# Nanobody mutations at a strand face of a DUF3168 protein

A phenylalanine lies at the heart of this site, on a strand flanked by hydrophobic side chains and near an acidic loop. The target is a DUF3168 domain-containing protein from Odoribacter splanchnicus, and the binder is a nanobody. All structures are computed, and so is every verdict on whether a mutation helps, harms or leaves binding unchanged.

Target: MKQEISTLIYDTLKGIVEIYPVLADVEDSKNLPVPYAIYQLKESGNKTKETVKKVYDTGIFIVTDTYEIAWEIIHKVEEAINLLDRSSICVSAITGEVKYDGEDRRYVGEMSFTIKKL

Starting nanobody: QVQLVESGGGSVQAGGSLRLSCAASGNTSTILTMGWFRQAPGKEREGVAALYILIRFRYYADSVKGRFTVSLDNAKNTVYLQMNSLKPEDTALYYCAASRYLFSLSQILAEQFDYWGQGTQVTVSA

The two are predicted to dock like this:
């Protein structure tokens, strides 16, 4: 179930970085203290109820003040996500990159990975 | 469920400025990314700029970096594209677009956006 996977990601990340759901109220986003992260879960695959393992494409966006902190959190998140890989859950295709926004002078760690529930 | 209405297009001489507006209405609380695309005659629609709302990150195509600025007025549910130092090659039909998803921060692709405006013409004369 998508919500079960979302709760798992939240519980995994909350000890590493202040985390917020994707559909948070946007009116006051400029006041969020760094570092923080936002995650998004996108379900893919066929819509039949009985036949297909569900695939969840996960994006994590980590907002920080420095390049070094962005990478530090990326590596901690990667380590924690890899520990979810077990008999009932398969994690693959983990990527990470750091981008810079010059207008707000912030770094954003962009991570993605795939979860298959077996 | 989301409607987007562009305004602010027009004709200007090279070196001039224009400010495009895109007013969003409907179920806007689900929108995570708002962006601008453009299409010149005989060319494919291309991404120009985007605002990734919750992370306050801004994407710009290389051809417009330093000249264009995207911004959001939350109180009015309106996104703006300030276009400075306009060039004849900026002549195009400009579209506002919105998505319920965060995408790669390195580019925006038209097929990733759920909602579209009807477009506003920008013409830049030499």
């Amino acid at each position: 179930m998508k919500q079960e996977i979302s709760t798992l990601i939240y519980d995994t990340l909350k000890g590493i970085v202040e985390i917020y759901p994707v559909l948070a109220d946007v009116e006051d986003s400029k006041n969020l203290p760094v570092p923080y992260a936002i995650y998004q879960l996108k379900e893919s695959g066929n819509k039949t109820k009985e036949t297909v393992k569900k695939v969840y494409d996960t994006g994590i966006f980590i907002v920080t003040d420095t390049y070094e902190i962005a990478w530090e959190i990326i590596h901690k998140v990667e380590e924690a996500i890899n520990l979810l890989d077990r008999s009932s859950i398969c994690v693959s295709a983990i990527t990470g990159e750091v981008k810079y926004d010059g207008e707000d002078r912030r770094y954003v760690g962009e991570m993605s990975f795939t979860i298959k529930k077996l | 469920q989301v409607q987007l209405v562009e305004s602010g297009g027009g004709s200007v001489q090279a070196g001039g400025s224009l400010r495009l507006s895109c007013a969003a209405s409907g179920n806007t609380s689900t929108i995570l990314t708002m962006g601008w695309f453009r299409q010149a005659p005989g060319k494919e629609r291309e991404g120009v700029a985007a605002l990734y709302i919750l992370i306050r990150f801004r994407y710009y195509a290389d051809s417009v970096k330093g000249r264009f600025t995207v911004s959001l007025d939350n109180a009015k549910n309106t996104v703006y594209l300030q276009m400075n130092s306009l060039k004849p090659e900026d002549t195009a039909l400009y579209y506002c677009a919105a998505s319920r998803y965060l995408f790669s921060l390195s580019q925006i692709l038209a097929e990733q956006f759920d909602y579209w405006g009807q477009g506003t013409q920008v013409t830049v004369s030499a």

Numbering is sequential along each chain, with no antibody scheme applied. Initially, binder I55 (CDR2), L102 and L105 (CDR3) converge on the phenylalanine, target F61. Mutations always refer to the binder, and each variant is made from and compared with the current lead, beginning with the starting nanobody.

## 1. R58V

R58V, in CDR2, is strongly disfavored by the calculation. The arginine forms salt bridges with target D101, E103 and D104, whereas the valine variant cannot be placed reliably. A short, uncharged side chain probably cannot engage this acidic cluster.

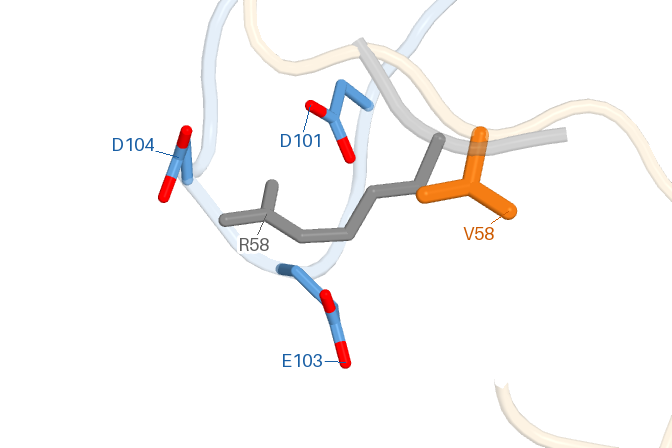
R58V near target D101, E103 and D104, with the old side chain gray, the new one orange and target residues blue. These views use one predicted model apiece and draw its polar contacts as dashes; the text follows the consensus of the predictions, so the two can differ.

## 2. L105P

L105P, in CDR3, leaves the modelled interface about as good as before. Leucine rests against target F61, K99, V108 and E110. Proline keeps F61 and K99, and the backbone hydrogen bond moves from E110 to K99. New contacts between binder R56 and target Y36 may offset the losses. The lead is unchanged.

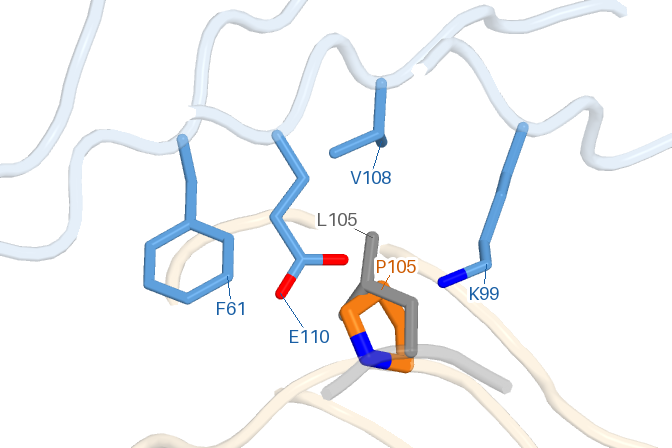
L105P with target F61, K99, V108 and E110.

## 3. L54S + S106N

L54S + S106N is computed to be neutral and is not kept. In CDR2, serine gives up leucine's contact with target I38 but retains the backbone hydrogen bond to Y36. In CDR3, asparagine bonds to target E97 as well as K99. The effects may be small or may cancel.

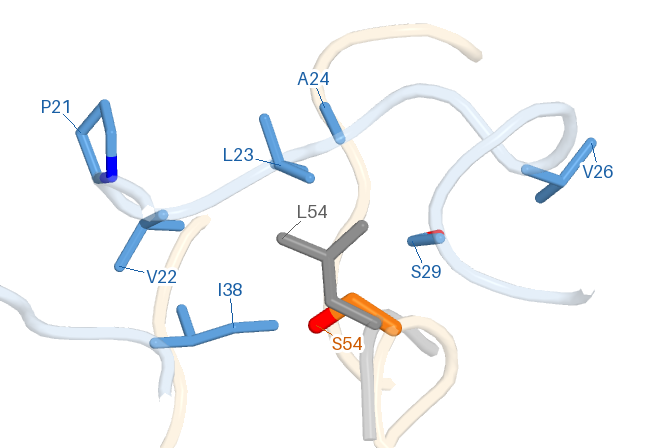
L54S with nearby target residues, including V22, V26 and I38.

## 4. T30N

The calculation is indifferent to T30N, which is set aside. Neither side chain at this CDR1 position makes lasting contact with the target.

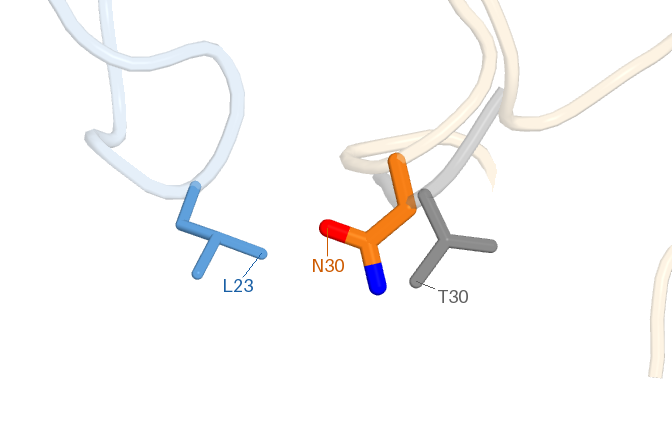
T30N with target L23.

## 5. L102M

With L102M, in CDR3, the modelled interface improves. Methionine preserves the backbone hydrogen bond to target Q40 and the contact with F61, and also reaches I38. Its longer, flexible chain plausibly fits this hydrophobic patch better. Binder N74 also gains a hydrogen bond to target K30. This variant becomes the current lead.

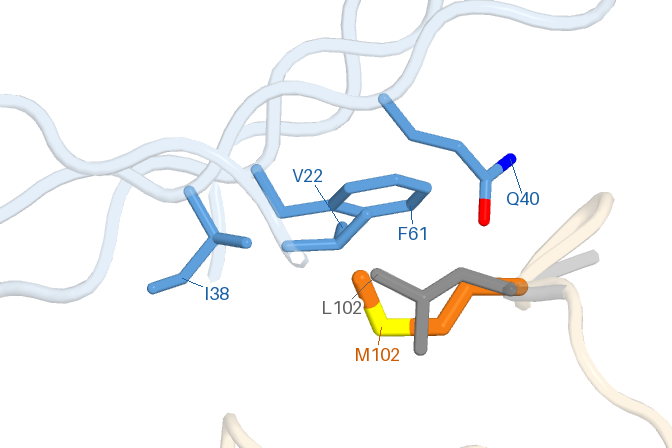
L102M with target V22, I38, Q40 and F61.

## 6. R56G

R56G, in CDR2, makes little computed difference and is not adopted. Arginine bonds to the backbone of target K30 and pairs with D104, but lies near the like charge of R106. Glycine only grazes the target, so attraction and repulsion may be lost together.

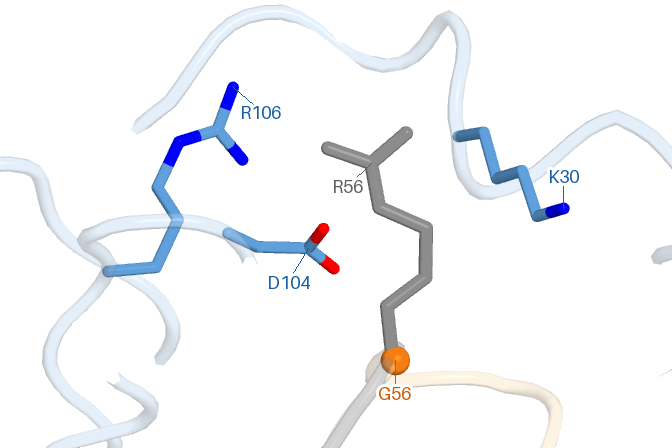
R56G with target K30, D104 and R106.

## 7. R58K + L105G

R58K + L105G is computed to be highly unfavorable. Lysine reproduces arginine's salt bridges to the acidic loop. Glycine makes backbone hydrogen bonds but loses leucine's packing against target F61, K99, V108 and E110, and binder I55 also leaves F61. Lost hydrophobic cover is the likelier cause, although neither mutation is tested alone.

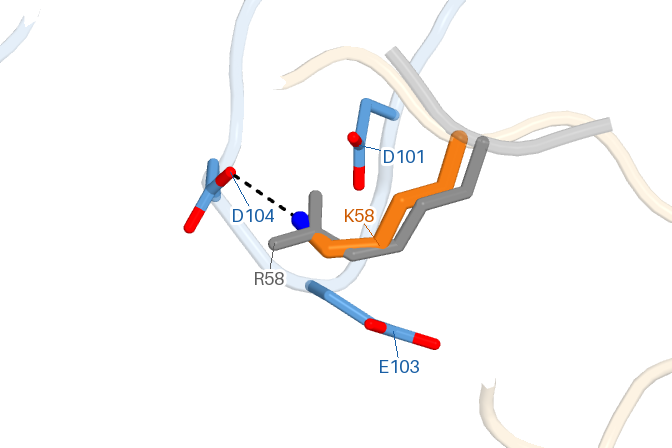
R58K with target D101, E103 and D104.

## 8. M102L + S104T

The modelled interface deteriorates with M102L + S104T, both in CDR3. Threonine turns a faint contact with target E110 into a hydrogen bond, while leucine touches target V22 in place of I38. Undoing the methionine mutation of variant 5 could account for the decline.

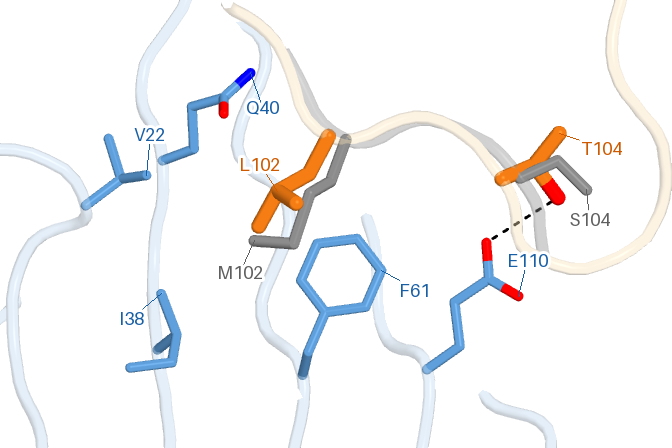
M102L + S104T with target V22, I38, Q40, F61 and E110.

## 9. R56E + Y101I

R56E + Y101I is disfavored by the calculation. Glutamate pairs with target R106 but now sits beside the like charge of D104. In CDR3, isoleucine loses most of tyrosine's contact with target Q40 and K42, and binder M102 slips off target I38. Since position 56 tolerates glycine, the missing ring is a plausible cause, though the new repulsion may contribute.

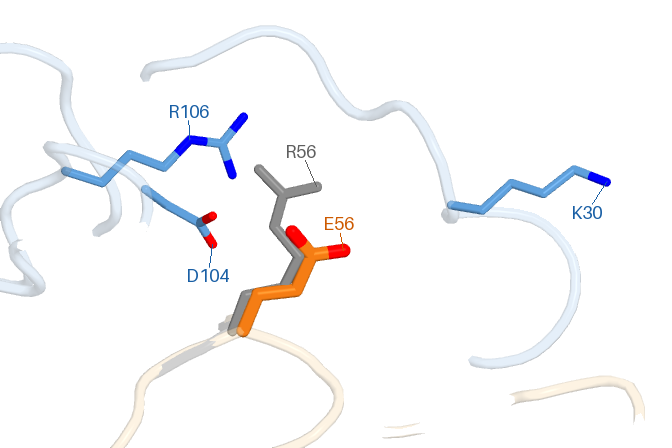
R56E with target K30, D104 and R106.

## 10. I55P + F103K

I55P + F103K makes the modelled interface much worse. In CDR2, proline keeps isoleucine's contacts with target F61 and V63 and adds I38, while CDR3 position 103 stays peripheral. These contacts do not explain the drop. Binder L54 and R56 lose their bonds to target Y36 and D104, which may reflect a distorted CDR2.

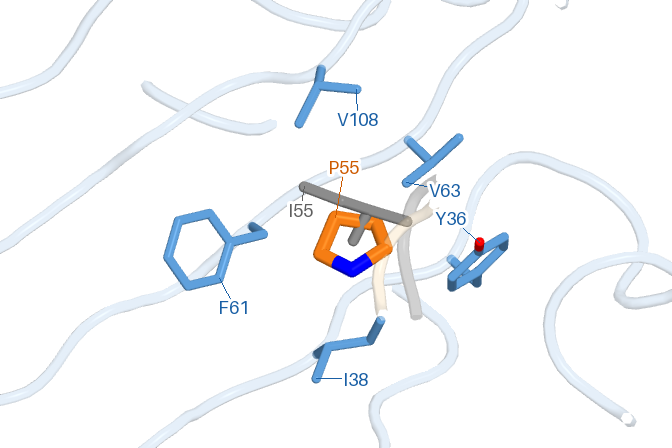
I55P with target Y36, I38, F61, V63 and V108.

## 11. L54Y + R56H

L54Y + R56H is computed to be neither favorable nor unfavorable, and the current lead stays. Tyrosine keeps target V26 and the backbone bond to Y36, trading V22 for I38. Histidine replaces the salt bridge to target D104 with a hydrogen bond and lies against R106. Both CDR2 positions appear accommodating.

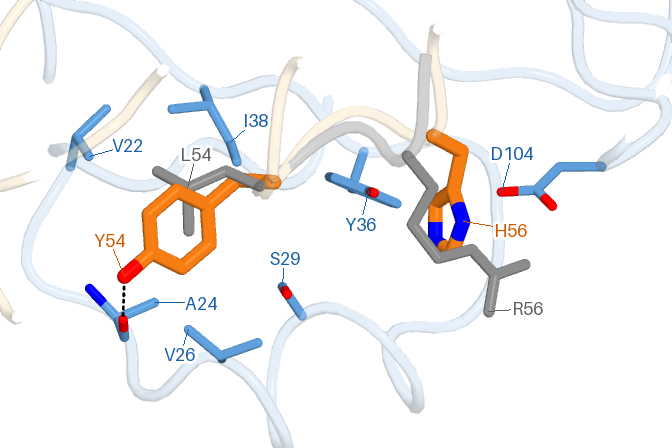
L54Y + R56H with target residues including V22, V26, Y36, I38 and D104.

## 12. I53W + R58N

The calculation strongly disfavors I53W + R58N, both in CDR2, and yields no dependable binding geometry. Isoleucine only skims target V26 and K30, and tryptophan may be too bulky there. Losing the charge that faces the acidic loop could be enough by itself, as variant 1 suggests.

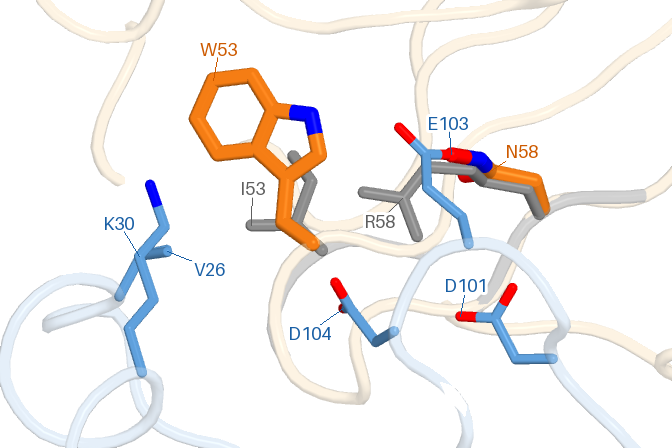
I53W + R58N with target V26, K30, D101, E103 and D104.

## 13. F57Y + F103P

F57Y + F103P is favored by the calculation and becomes the current lead. In CDR2, tyrosine keeps phenylalanine's contacts with target K99 and V108 but not D101. Proline, like the residue it replaces, hardly meets the target, so it may act by shaping CDR3. Binder S104 gains a hydrogen bond to target E110, while binder S106 loses its bond to target K99. This variant alone cannot separate the mutations.

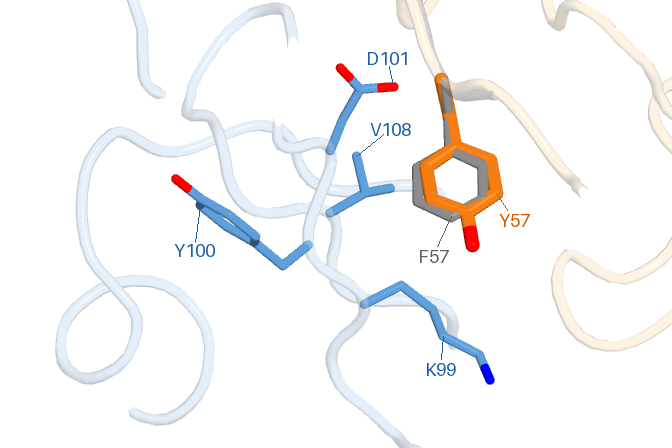
F57Y with target K99, Y100, D101 and V108.

## 14. Y57L + S106K

With Y57L + S106K, the modelled interface deteriorates sharply. Leucine touches target D101 and V108 but leaves K99, which the aromatic ring covers. Lysine, replacing a weakly engaged serine, lies against target E97 without a salt bridge. Either the lost ring or a positive charge near target K99 could be responsible.

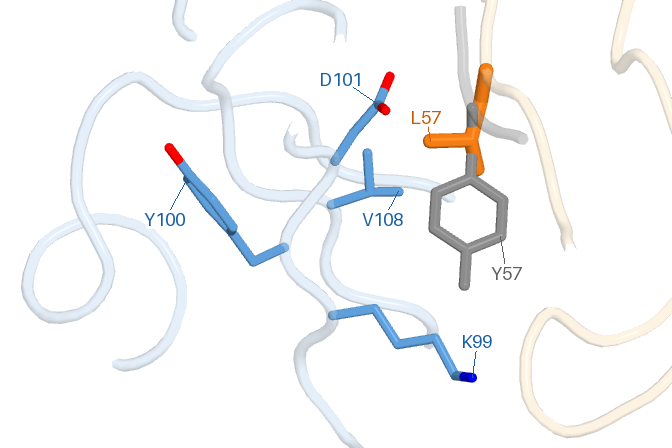
Y57L with target K99, Y100, D101 and V108.

## 15. I55Y

I55Y is computed to be very unfavorable. Isoleucine nestles against target F61 and V63, whereas the tyrosine variant has no trustworthy placement. The space probably cannot accept a large ring with a polar tip.

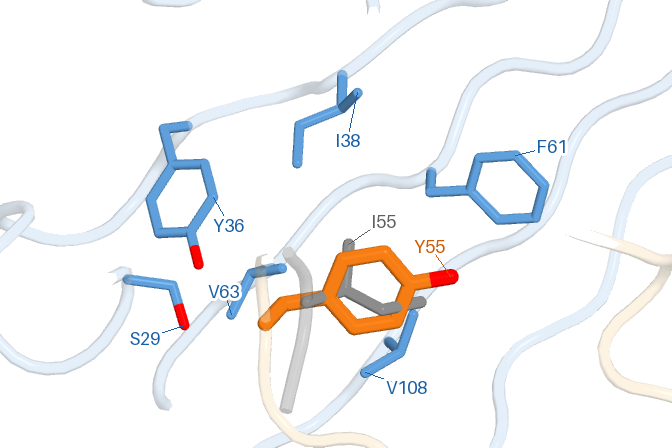
I55Y with target residues including Y36, I38, F61 and V63.

## 16. M102L + L105P

M102L + L105P is heavily disfavored by the calculation. Both positions still touch target F61, but 102 loses I38, and 105 loses K99, V108 and the backbone bond to E110. L105P was tolerated in variant 2, so its cost may depend on context, perhaps on the proline now at binder position 103.

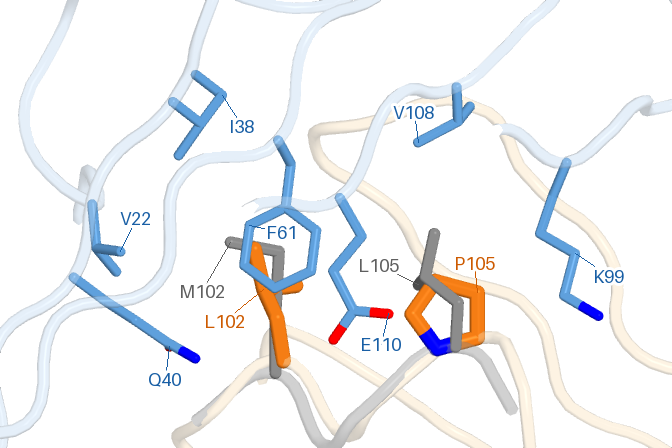
M102L + L105P with target residues including I38, F61, K99, V108 and E110.

## 17. Y57F

The reversion Y57F is computed to be neutral, and tyrosine is retained. Phenylalanine covers target K99 and V108 and regains D101. The hydroxyl thus seems dispensable, which points to F103P as the main source of the gain in variant 13.

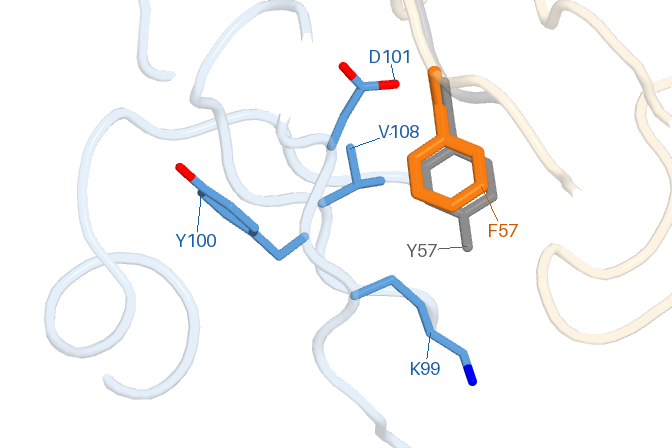
Y57F with target K99, Y100, D101 and V108.

## 18. L54I + R56P

The modelled interface improves with L54I + R56P. Isoleucine keeps target I38, exchanges V26 for V22, and shifts the backbone hydrogen bond from Y36 to S29. Proline gives up the salt bridge to target D104 and the repulsion from R106, instead fitting against both and V63. It may also stiffen CDR2, but neither mutation can be credited alone. Both are kept.

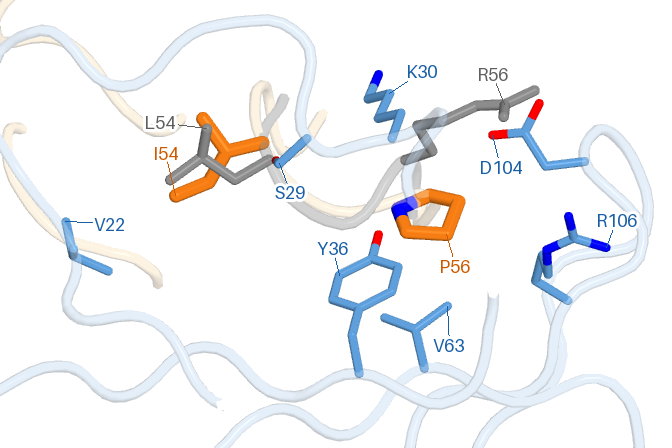
L54I + R56P with target residues including V22, S29, V63, D104 and R106.

## Final design and target preferences

Variant 18 is the best design overall. It carries L54I + R56P + F57Y + L102M + F103P and is predicted to be far better than the start, with a confidently modelled interface.

Final nanobody: QVQLVESGGGSVQAGGSLRLSCAASGNTSTILTMGWFRQAPGKEREGVAALYIIIPYRYYADSVKGRFTVSLDNAKNTVYLQMNSLKPEDTALYYCAASRYMPSLSQILAEQFDYWGQGTQVTVSA

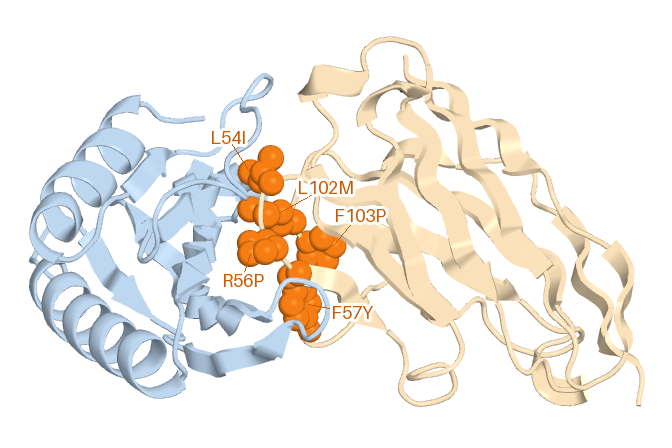
The final complex, with the target pale blue, the binder pale orange and side chains that differ from the start as orange spheres.

The predictions favor hydrophobic cover around target F61, supplied by isoleucine at binder position 55, methionine at 102 and leucine at 105. They also favor a positive charge at 58, facing target D101, E103 and D104, where only arginine appears in the leads. Either aromatic residue tested at 57 suits target K99, and tyrosine at 101 appears useful against target Q40 and K42.

Binder positions 54 and 56 are more permissive, with isoleucine and proline the best computed pairing, and proline at 103 probably helps indirectly. The calculations argue against an uncharged residue at 58 or a bulky ring at 55. Less certainly, since these come from paired mutations, they discourage glycine at 105, proline there alongside proline at 103, proline at 55, and removing the rings at 57 or 101.